A serine, small and polar among the valines and leucine of an exposed helix, marked this site on PduB, a microcompartment shell protein of Salmonella typhimurium.

The target was its circularly permuted BMC domain: DVYGNEAGHIELQYTARASYALEKAFGAPIGRACGIIVGAPASVGVLMADTALKSANVEVVAYSSPAHGTSFSNEAILVISGDSGAVRQAVTSAREIGKTVLATL

The first reference was a 92-residue minibinder: QEFFANYNSEEAMSFARKLSDIIEEKRKNGKLTEADYLTDMRLLVMLARSFRNDPEAGKLIRDKFEELSPLQKLFPNSKAAARLFRDFFASQ

Folding the sequences together gives this model.
Amino acid sequence: DVYGNEAGHIELQYTARASYALEKAFGAPIGRACGIIVGAPASVGVLMADTALKSANVEVVAYSSPAHGTSFSNEAILVISGDSGAVRQAVTSAREIGKTVLATL
Amino acid sequence: QEFFANYNSEEAMSFARKLSDIIEEKRKNGKLTEADYLTDMRLLVMLARSFRNDPEAGKLIRDKFEELSPLQKLFPNSKAAARLFRDFFASQ
């Protein structure tokens, strides 16, 4: 799921059951739901990540942002894991705010 | 357009500091584009509007905006950047 315009772009991925590939790539627990939340520029991604984490009780697997001075990426990336309903809610909330922000700016 | 409706004062200040760090990191690495700067600064304006009546957060957010406004010199032909800053300062 990808959306973008002149202000930025977002990507959201959801899987109800993380596979071996996701565990190797991000450390996402196999068999649990996994969400990947990407926003660019990174400020958009941080807002999406904050929104996702406020919307549902999920576990943070990885969080990458240039705010800590070590990223060569213009993106903020949040990877979450947990119950399928909770992860779906978090991803859905992030999608909603990300699309709305890009449409407004 | 209540992007920050669920933020409290401390969260708003944290977000403003993160935005400032993001913009400075992109500037230091030569990766700050006009489009990204405008998006980042517009988000900061929206945060400032949401917390305009919060003395502590409002001041911090405004201070961050003013600290970052000179970077518009990197984009001297940007009419969008000039308009953004003019409109923000007129609203003070």
């Amino acid at each position: 799921d990808v959306y973008g315009n002149e202000a930025g772009h977002i990507e959201l991925q959801y899987t109800a059951r993380a596979s071996y590939a996701l565990e190797k790539a991000f450390g996402a627990p196999i068999g649990r739901a996994c969400g990947i939340i990407v926003g660019a520029p990174a400020s958009v991604g941080v807002l999406m990540a904050d929104t996702a984490l406020k919307s549902a009780n999920v576990e943070v697997v990885a969080y990458s942002s240039p705010a800590h001075g070590t990223s060569f990426s213009n993106e903020a990336i949040l990877v979450i894991s947990g119950d399928s309903g909770a992860v779906r809610q978090a991803v859905t909330s992030a999608r909603e705010i990300g699309k709305t922000v890009l449409a407004t700016l | 357009q209540e992007f920050f409706a669920n933020y409290n004062s401390e969260e708003a200040m944290s977000f403003a500091r993160k935005l400032s760090d993001i913009i400075e990191e992109k500037r230091k690495n030569g990766k700050l584009t006009e489009a990204d700067y405008l998006t980042d600064m517009r988000l900061l304006v929206m945060l400032a509007r949401s917390f305009r009546n919060d003395p502590e957060a409002g001041k911090l957010i405004r201070d961050k905006f003013e600290e970052l406004s000179p970077l518009q010199k990197l984009f001297p032909n940007s009419k969008a950047a000039a308009r953004l800053f003019r409109d923000f300062f007129a609203s003070q």

The binder's first two helices converged on that serine, target S43, while its opening loop reached target I97 and V101. Each variant was made from the reference, the best design so far, and displaced it only by improving on it. All structures and outcomes were computed, with no assay behind them. Residues belong to the binder unless assigned to the target.

T39I/M46Q replaced a threonine that hydrogen-bonded to the target's A7 backbone and touched its P41, and a methionine that grazed target L105. The variant was predicted to associate about as readily as the reference. I39 lay against target P41, V44 and L105, perhaps trading the bond for nonpolar contact, while Q46 found no steady partner.

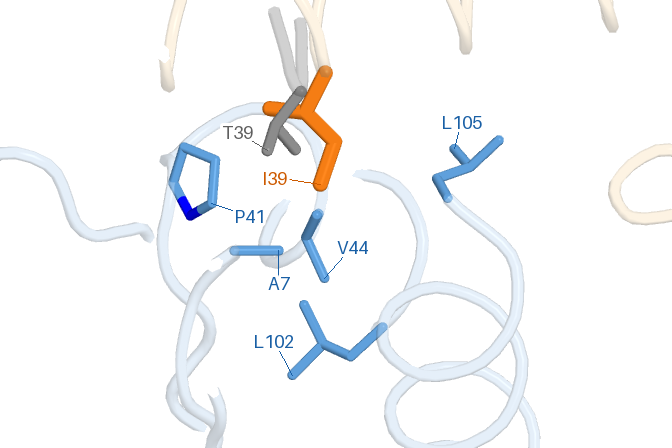
T39I near target A7, P41, V44 and L105, with the old side chain gray, the new orange and the target's residues blue. Only one of the repeated predictions is pictured each time, with dashes for its possible hydrogen bonds; the text counts only contacts that most of the models share.

F4I/K18M altered a loop phenylalanine resting on target L47 and a first-helix lysine skirting target V46, D50 and A67. Predicted binding went down. M18 settled against target S43, V46 and A67, but I4 scarcely reached target L47, suggesting that the lost ring outweighed the gain.

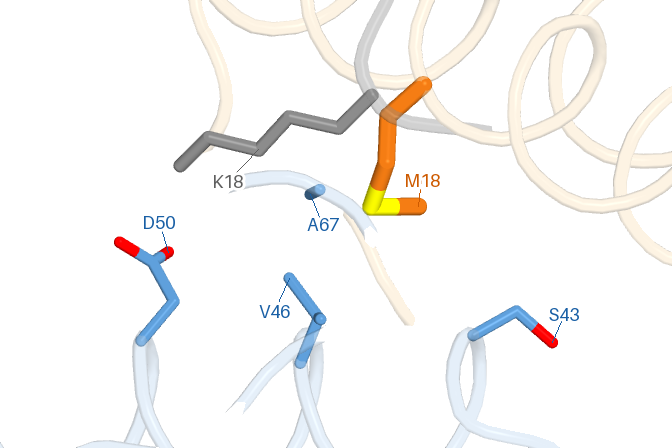
K18M beside target S43, V46, D50 and A67.

I22D/D40H changed an isoleucine covering target A42 and A67 and a second-helix aspartate hydrogen-bonded to target S43. The modelled complex seemed far more loosely bound, with no reliable arrangement. Placing a carboxylate against two alanines was a plausible cost, although neither replacement was tested alone.

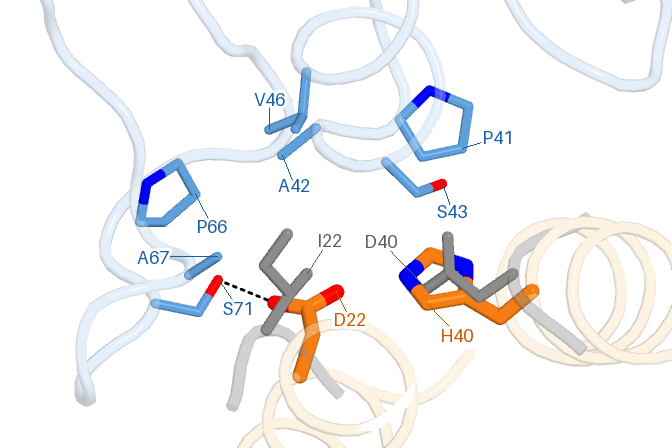
I22D/D40H with target P41, A42, S43 and A67.

F3L/E25A shortened a phenylalanine spanning target I97, T100, V101 and T104, and a glutamate just reaching target P66. In a word, the prediction was neutral. L3 kept all but target T104, and A25 met target P66, so a smaller hydrophobe appeared adequate at position 3.

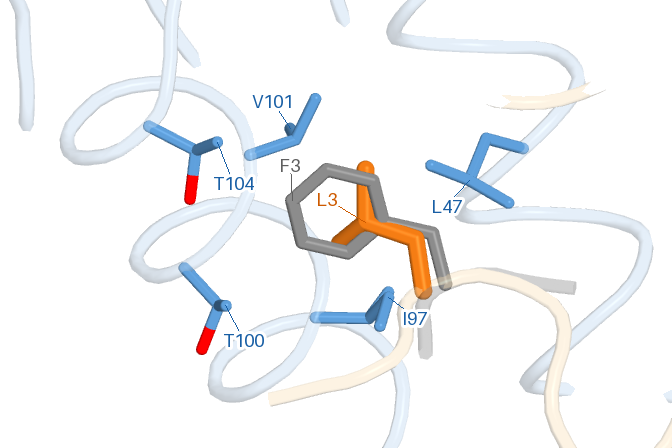
F3L against target I97, T100, V101 and T104.

E11T/E25L removed two first-helix glutamates, one salt-bridged to target K54 and the other brushing target P66. Against the reference, it was computed to be far worse. The binder could not be placed with confidence; loss of the charge pair was a likely cause, though L25 may have contributed.

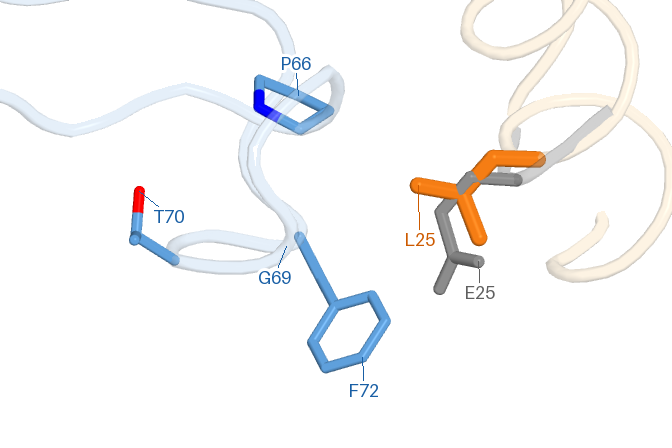
E25L near target P66, G69, T70 and F72.

E25H/T39L revisited the glutamate near target P66 and the threonine at target A7 and P41. In the prediction, the variant probably associated less readily. H25 leaned on target P66 and L39 on target P41 and V44. The backbone hydrogen bond vanished, but T39I/M46Q had tolerated that loss, so the contacts offered no clear explanation.

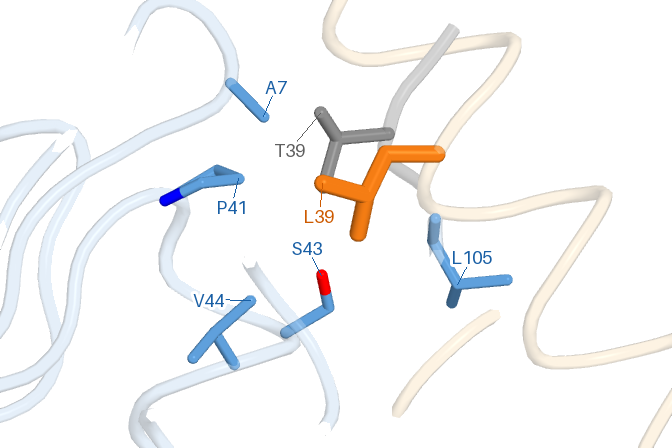
T39L beside target A7, P41 and V44.

N6W/F15H replaced a loop asparagine, whose backbone bonded to target K54, and a phenylalanine lying across target V46 and L47. Predicted binding fell steeply, and no dependable complex emerged. Histidine may have been too polar for that aliphatic patch, or tryptophan too bulky for the loop.

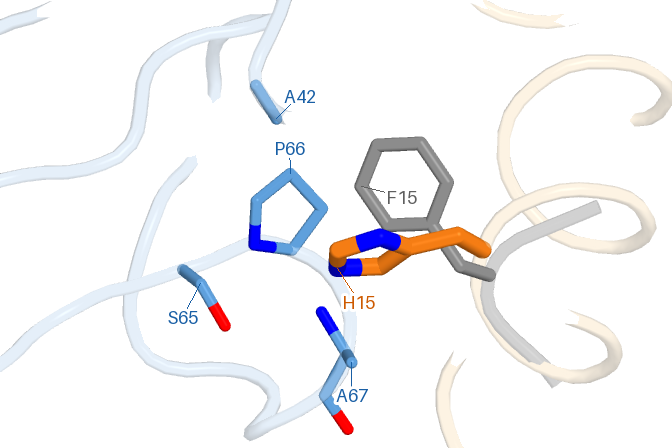
F15H, with the old binder overlaid on the new pose, near target A42, S65, P66 and A67.

K18V/D40I exchanged the lysine bordering target V46, D50 and A67 and the aspartate bonded to target S43. The computed complex seemed much looser, and its geometry was uncertain. An isoleucine side chain cannot hydrogen-bond to serine, and both new residues are beta-branched and can strain helices; either effect could have mattered.

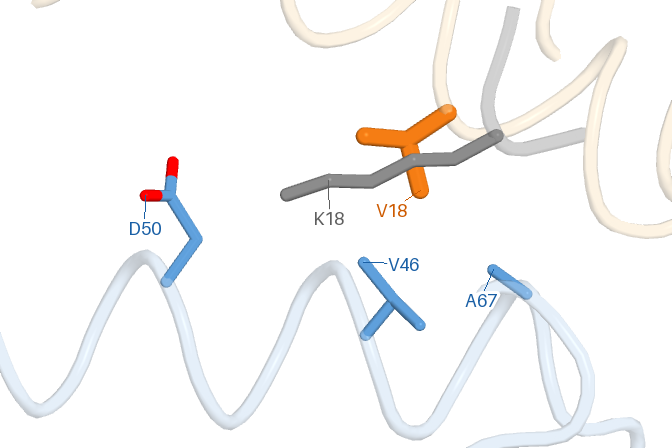
K18V near target V46, D50 and A67.

F3L/F15Y changed two phenylalanines, one on the target helix bearing I97 and T104, the other on target V46 and L47. The predicted verdict was better, and this variant became the reference. Y15 preserved the ring's contacts and added a hydrogen bond to the target's S43 backbone, while L3 covered target I97, T100 and V101. Since F3L had already appeared in a neutral variant, the new hydroxyl was the likelier contributor.

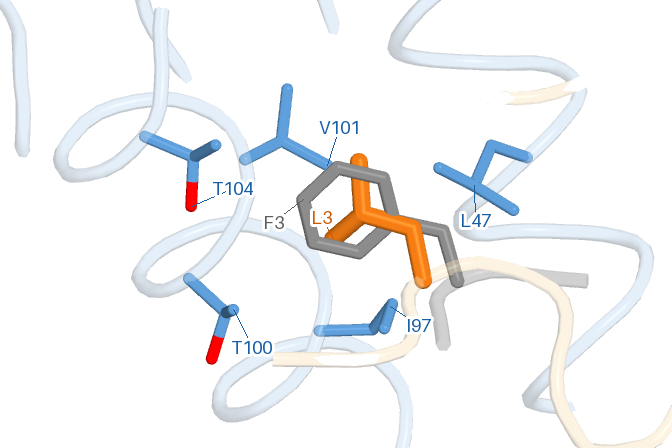
F3L among target L47, I97, T100, V101 and T104.

K18R/D40H replaced the lysine, now skimming target V46 and D50, and the aspartate partner of target S43. It was predicted to be far worse than the new reference. R18 met target V46 and F72, and H40 touched target P41 while retaining the serine bond. However, Y15 left target L47 and D36 lost its bond to target N74, suggesting an unfavorable shift across the interface.

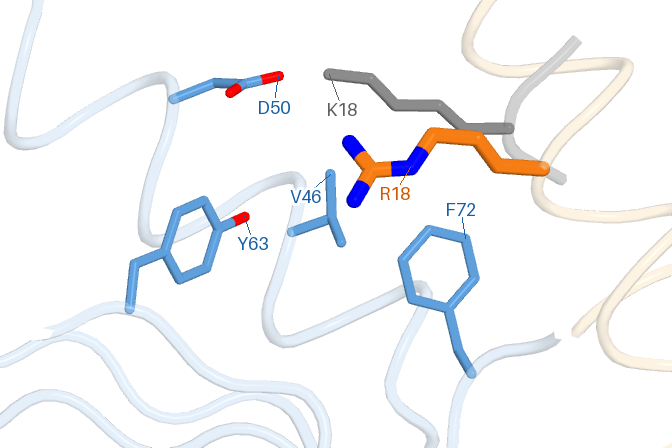
K18R with target V46, D50, Y63 and F72.

D40H/E66K paired the same replacement opposite target S43 with a third-helix charge reversal at a position lacking steady target contact. This variant was expected to associate about as readily as the reference. K66 remained unengaged, while H40 bonded to target S43 and nestled against it and target P41, possibly offsetting the lost bond between D36 and target N74.

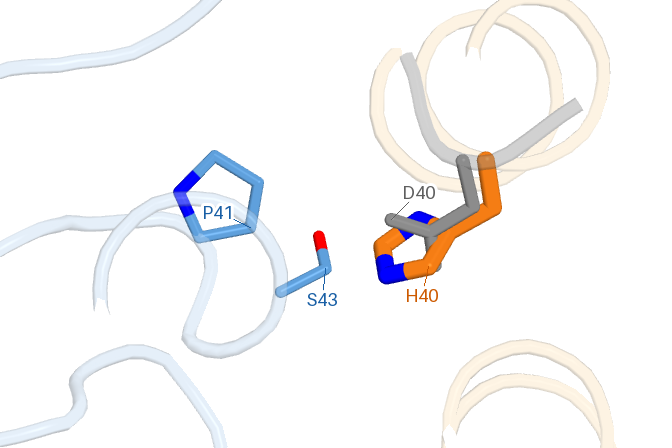
D40H beside target P41 and S43.

N6Q/K18G lengthened the residue whose backbone bonded to target K54 and removed the side chain bordering target V46 and D50. Predicted binding stayed roughly flat. Q6 kept the bond and also rested against target K54, whereas G18 made no lasting contact, implying that the lysine had contributed little.

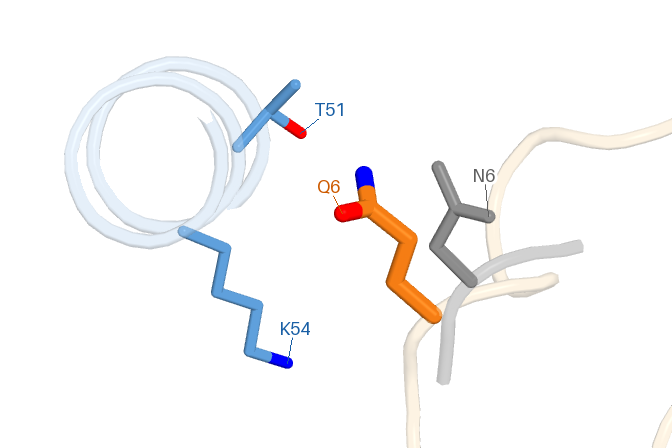
N6Q near target T51 and K54.

L3W/T39M enlarged the leucine on target I97, T100 and V101 and the threonine at target A7 and P41. The modelled complex seemed far more loosely bound and had no trustworthy pose. Other nonpolar residues at position 39 had accompanied milder outcomes, which cast suspicion on tryptophan's bulk without clearing the methionine.

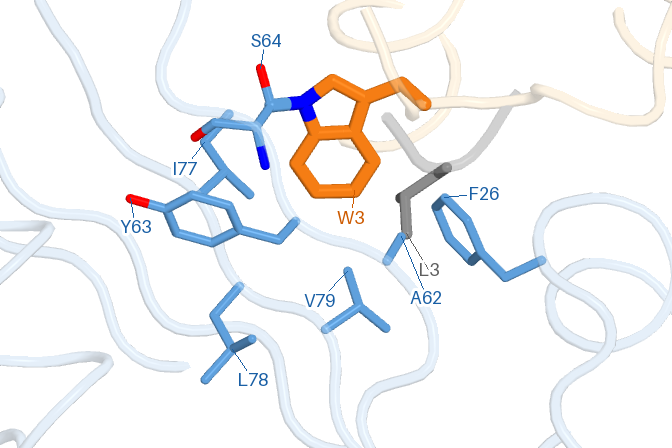
L3W, with the old binder overlaid on the new pose, near target F26, Y63, I77 and V79.

K31H/D40H substituted a loop lysine grazing target S73 and the aspartate bonded to target S43. The prediction, in short, was worse. H40 again engaged target P41 and S43, and H31 only brushed target G69 and T70. Y15, L19 and I22 each lost a contact, so the altered loop may have unseated the first helix.

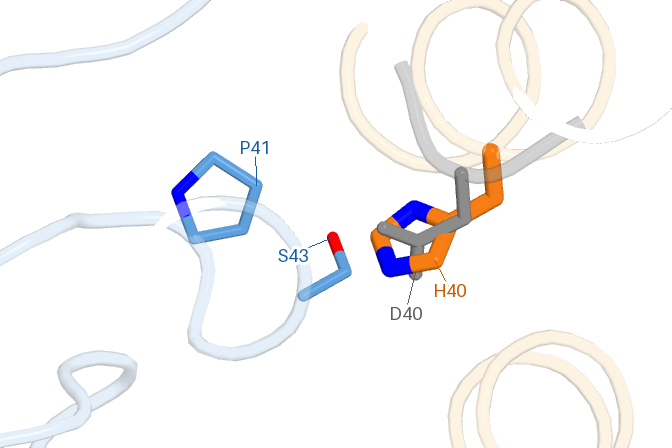
D40H with target P41 and S43.

Y15F/L19V removed the hydroxyl bonded to the target's S43 backbone and shortened a leucine touching the same serine. Relative to the reference, the computed result was probably worse. F15 still covered target V46 and L47, but V19 hardly reached the serine, consistent with a weaker hold at the center of the site.

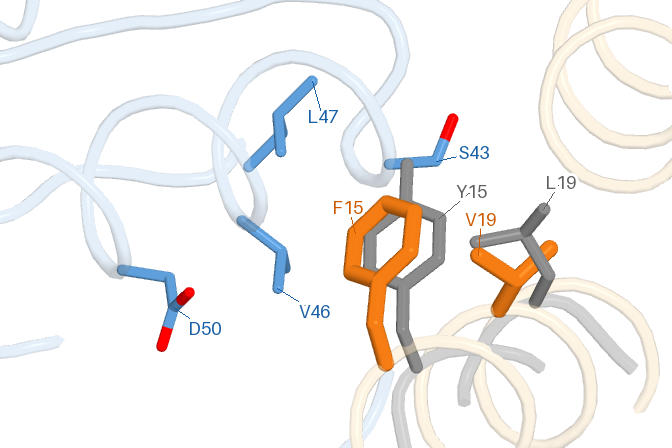
Y15F/L19V around target S43, V46, L47 and D50.

K18R/K26E changed two first-helix lysines, one near target V46 and D50, the other hydrogen-bonded to target N74. The variant was predicted to associate far more readily and became the reference. R18 lay along target V46, Y63 and H68 and hydrogen-bonded to target Y63 and S65, while E26 contacted target P66 and N74. D21, I22 and E25 also gained contacts on the target's P66–H68 loop. Because K18R had fared badly alongside D40H, any benefit from arginine apparently depended on its partners.

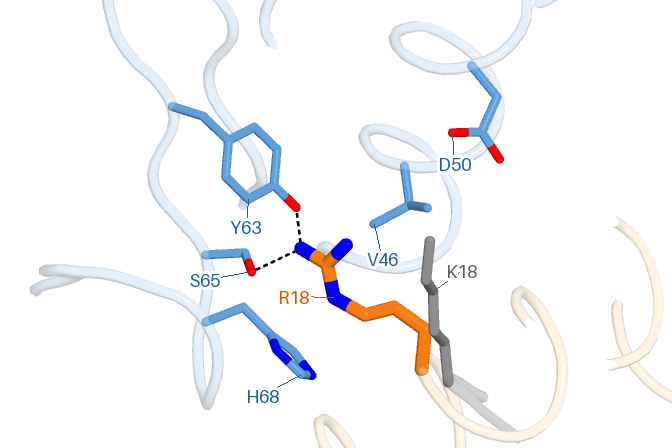
K18R among target V46, D50, Y63, S65 and H68.

L19V/D40H replaced two neighbors of target S43, the leucine touching it and the aspartate bonded to it. Predicted binding went up, and both replacements were carried forward. V19 stayed against the serine, and H40 kept the hydrogen bond while pressing on target P41 and S43. The smaller valine may have made room for the ring, although the presence of R18 and E26 could also explain why these replacements now fared better.

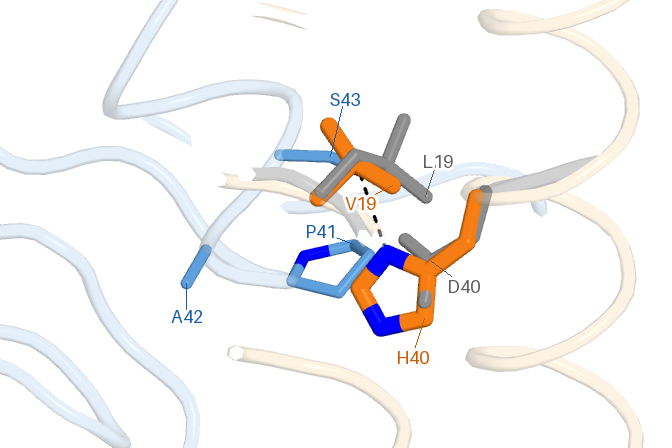
L19V/D40H around target P41, A42 and S43.

Y15M/I22W exchanged the tyrosine engaging target S43, V46 and L47 and the isoleucine on target A42 and P66. The predicted complex seemed far more loosely bound. M15 retained only target V46, while W22 spread over target A42, S43, V46 and P66. V19 and E25 lost contacts, so crowding may have compounded the loss of the tyrosine.

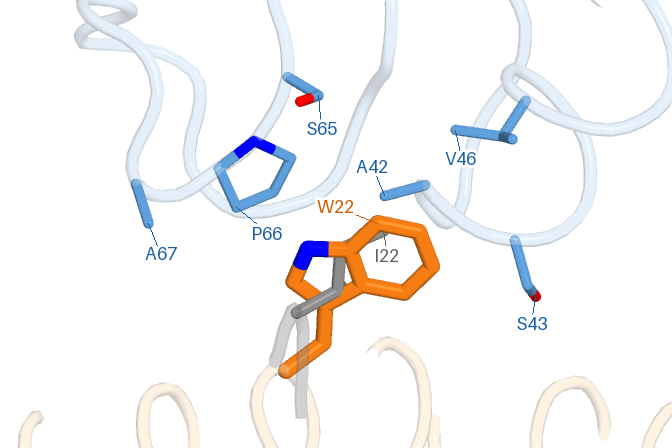
I22W against target A42, S43, V46 and P66.

The best design overall carried F3L/F15Y/K18R/L19V/K26E/D40H and was predicted to bind far better than the starting design, through a confidently modelled interface.

Its sequence was: QELFANYNSEEAMSYARRVSDIIEEERKNGKLTEADYLTHMRLLVMLARSFRNDPEAGKLIRDKFEELSPLQKLFPNSKAAARLFRDFFASQ

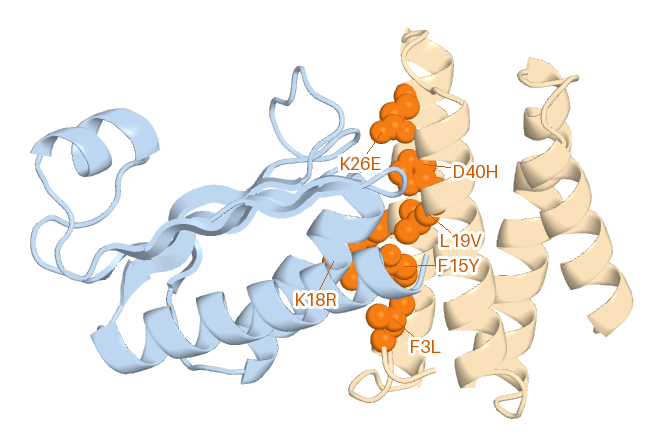
The whole final complex, with the target pale blue, the binder pale orange and side chains differing from the start as orange spheres.

The predictions favored a binder that surrounded target S43 with both hydrogen bonds and close packing. Tyrosine at position 15 bonded to the serine's backbone while covering target V46 and L47. Position 40 suited a hydrogen-bonding side chain, with histidine accompanying a gain only alongside R18, V19 and E26. Arginine at 18, in company with E26, suited the site's polar edge, and in the final model it formed a salt bridge with target D50.

Around this center, the favored designs kept medium-sized hydrophobes at 3, 22 and 43, an aromatic ring at 4, and polar links from Y7, E11 and D36 to target D50, K54 and N74, respectively. Predictions ran against variants with tryptophan at 3, 6 or 22, aspartate at 22, histidine or methionine at 15, isoleucine at 4 or 40, or no acid at 11. All of these replacements came in pairs, so each caution remained an inference about a side chain in its setting.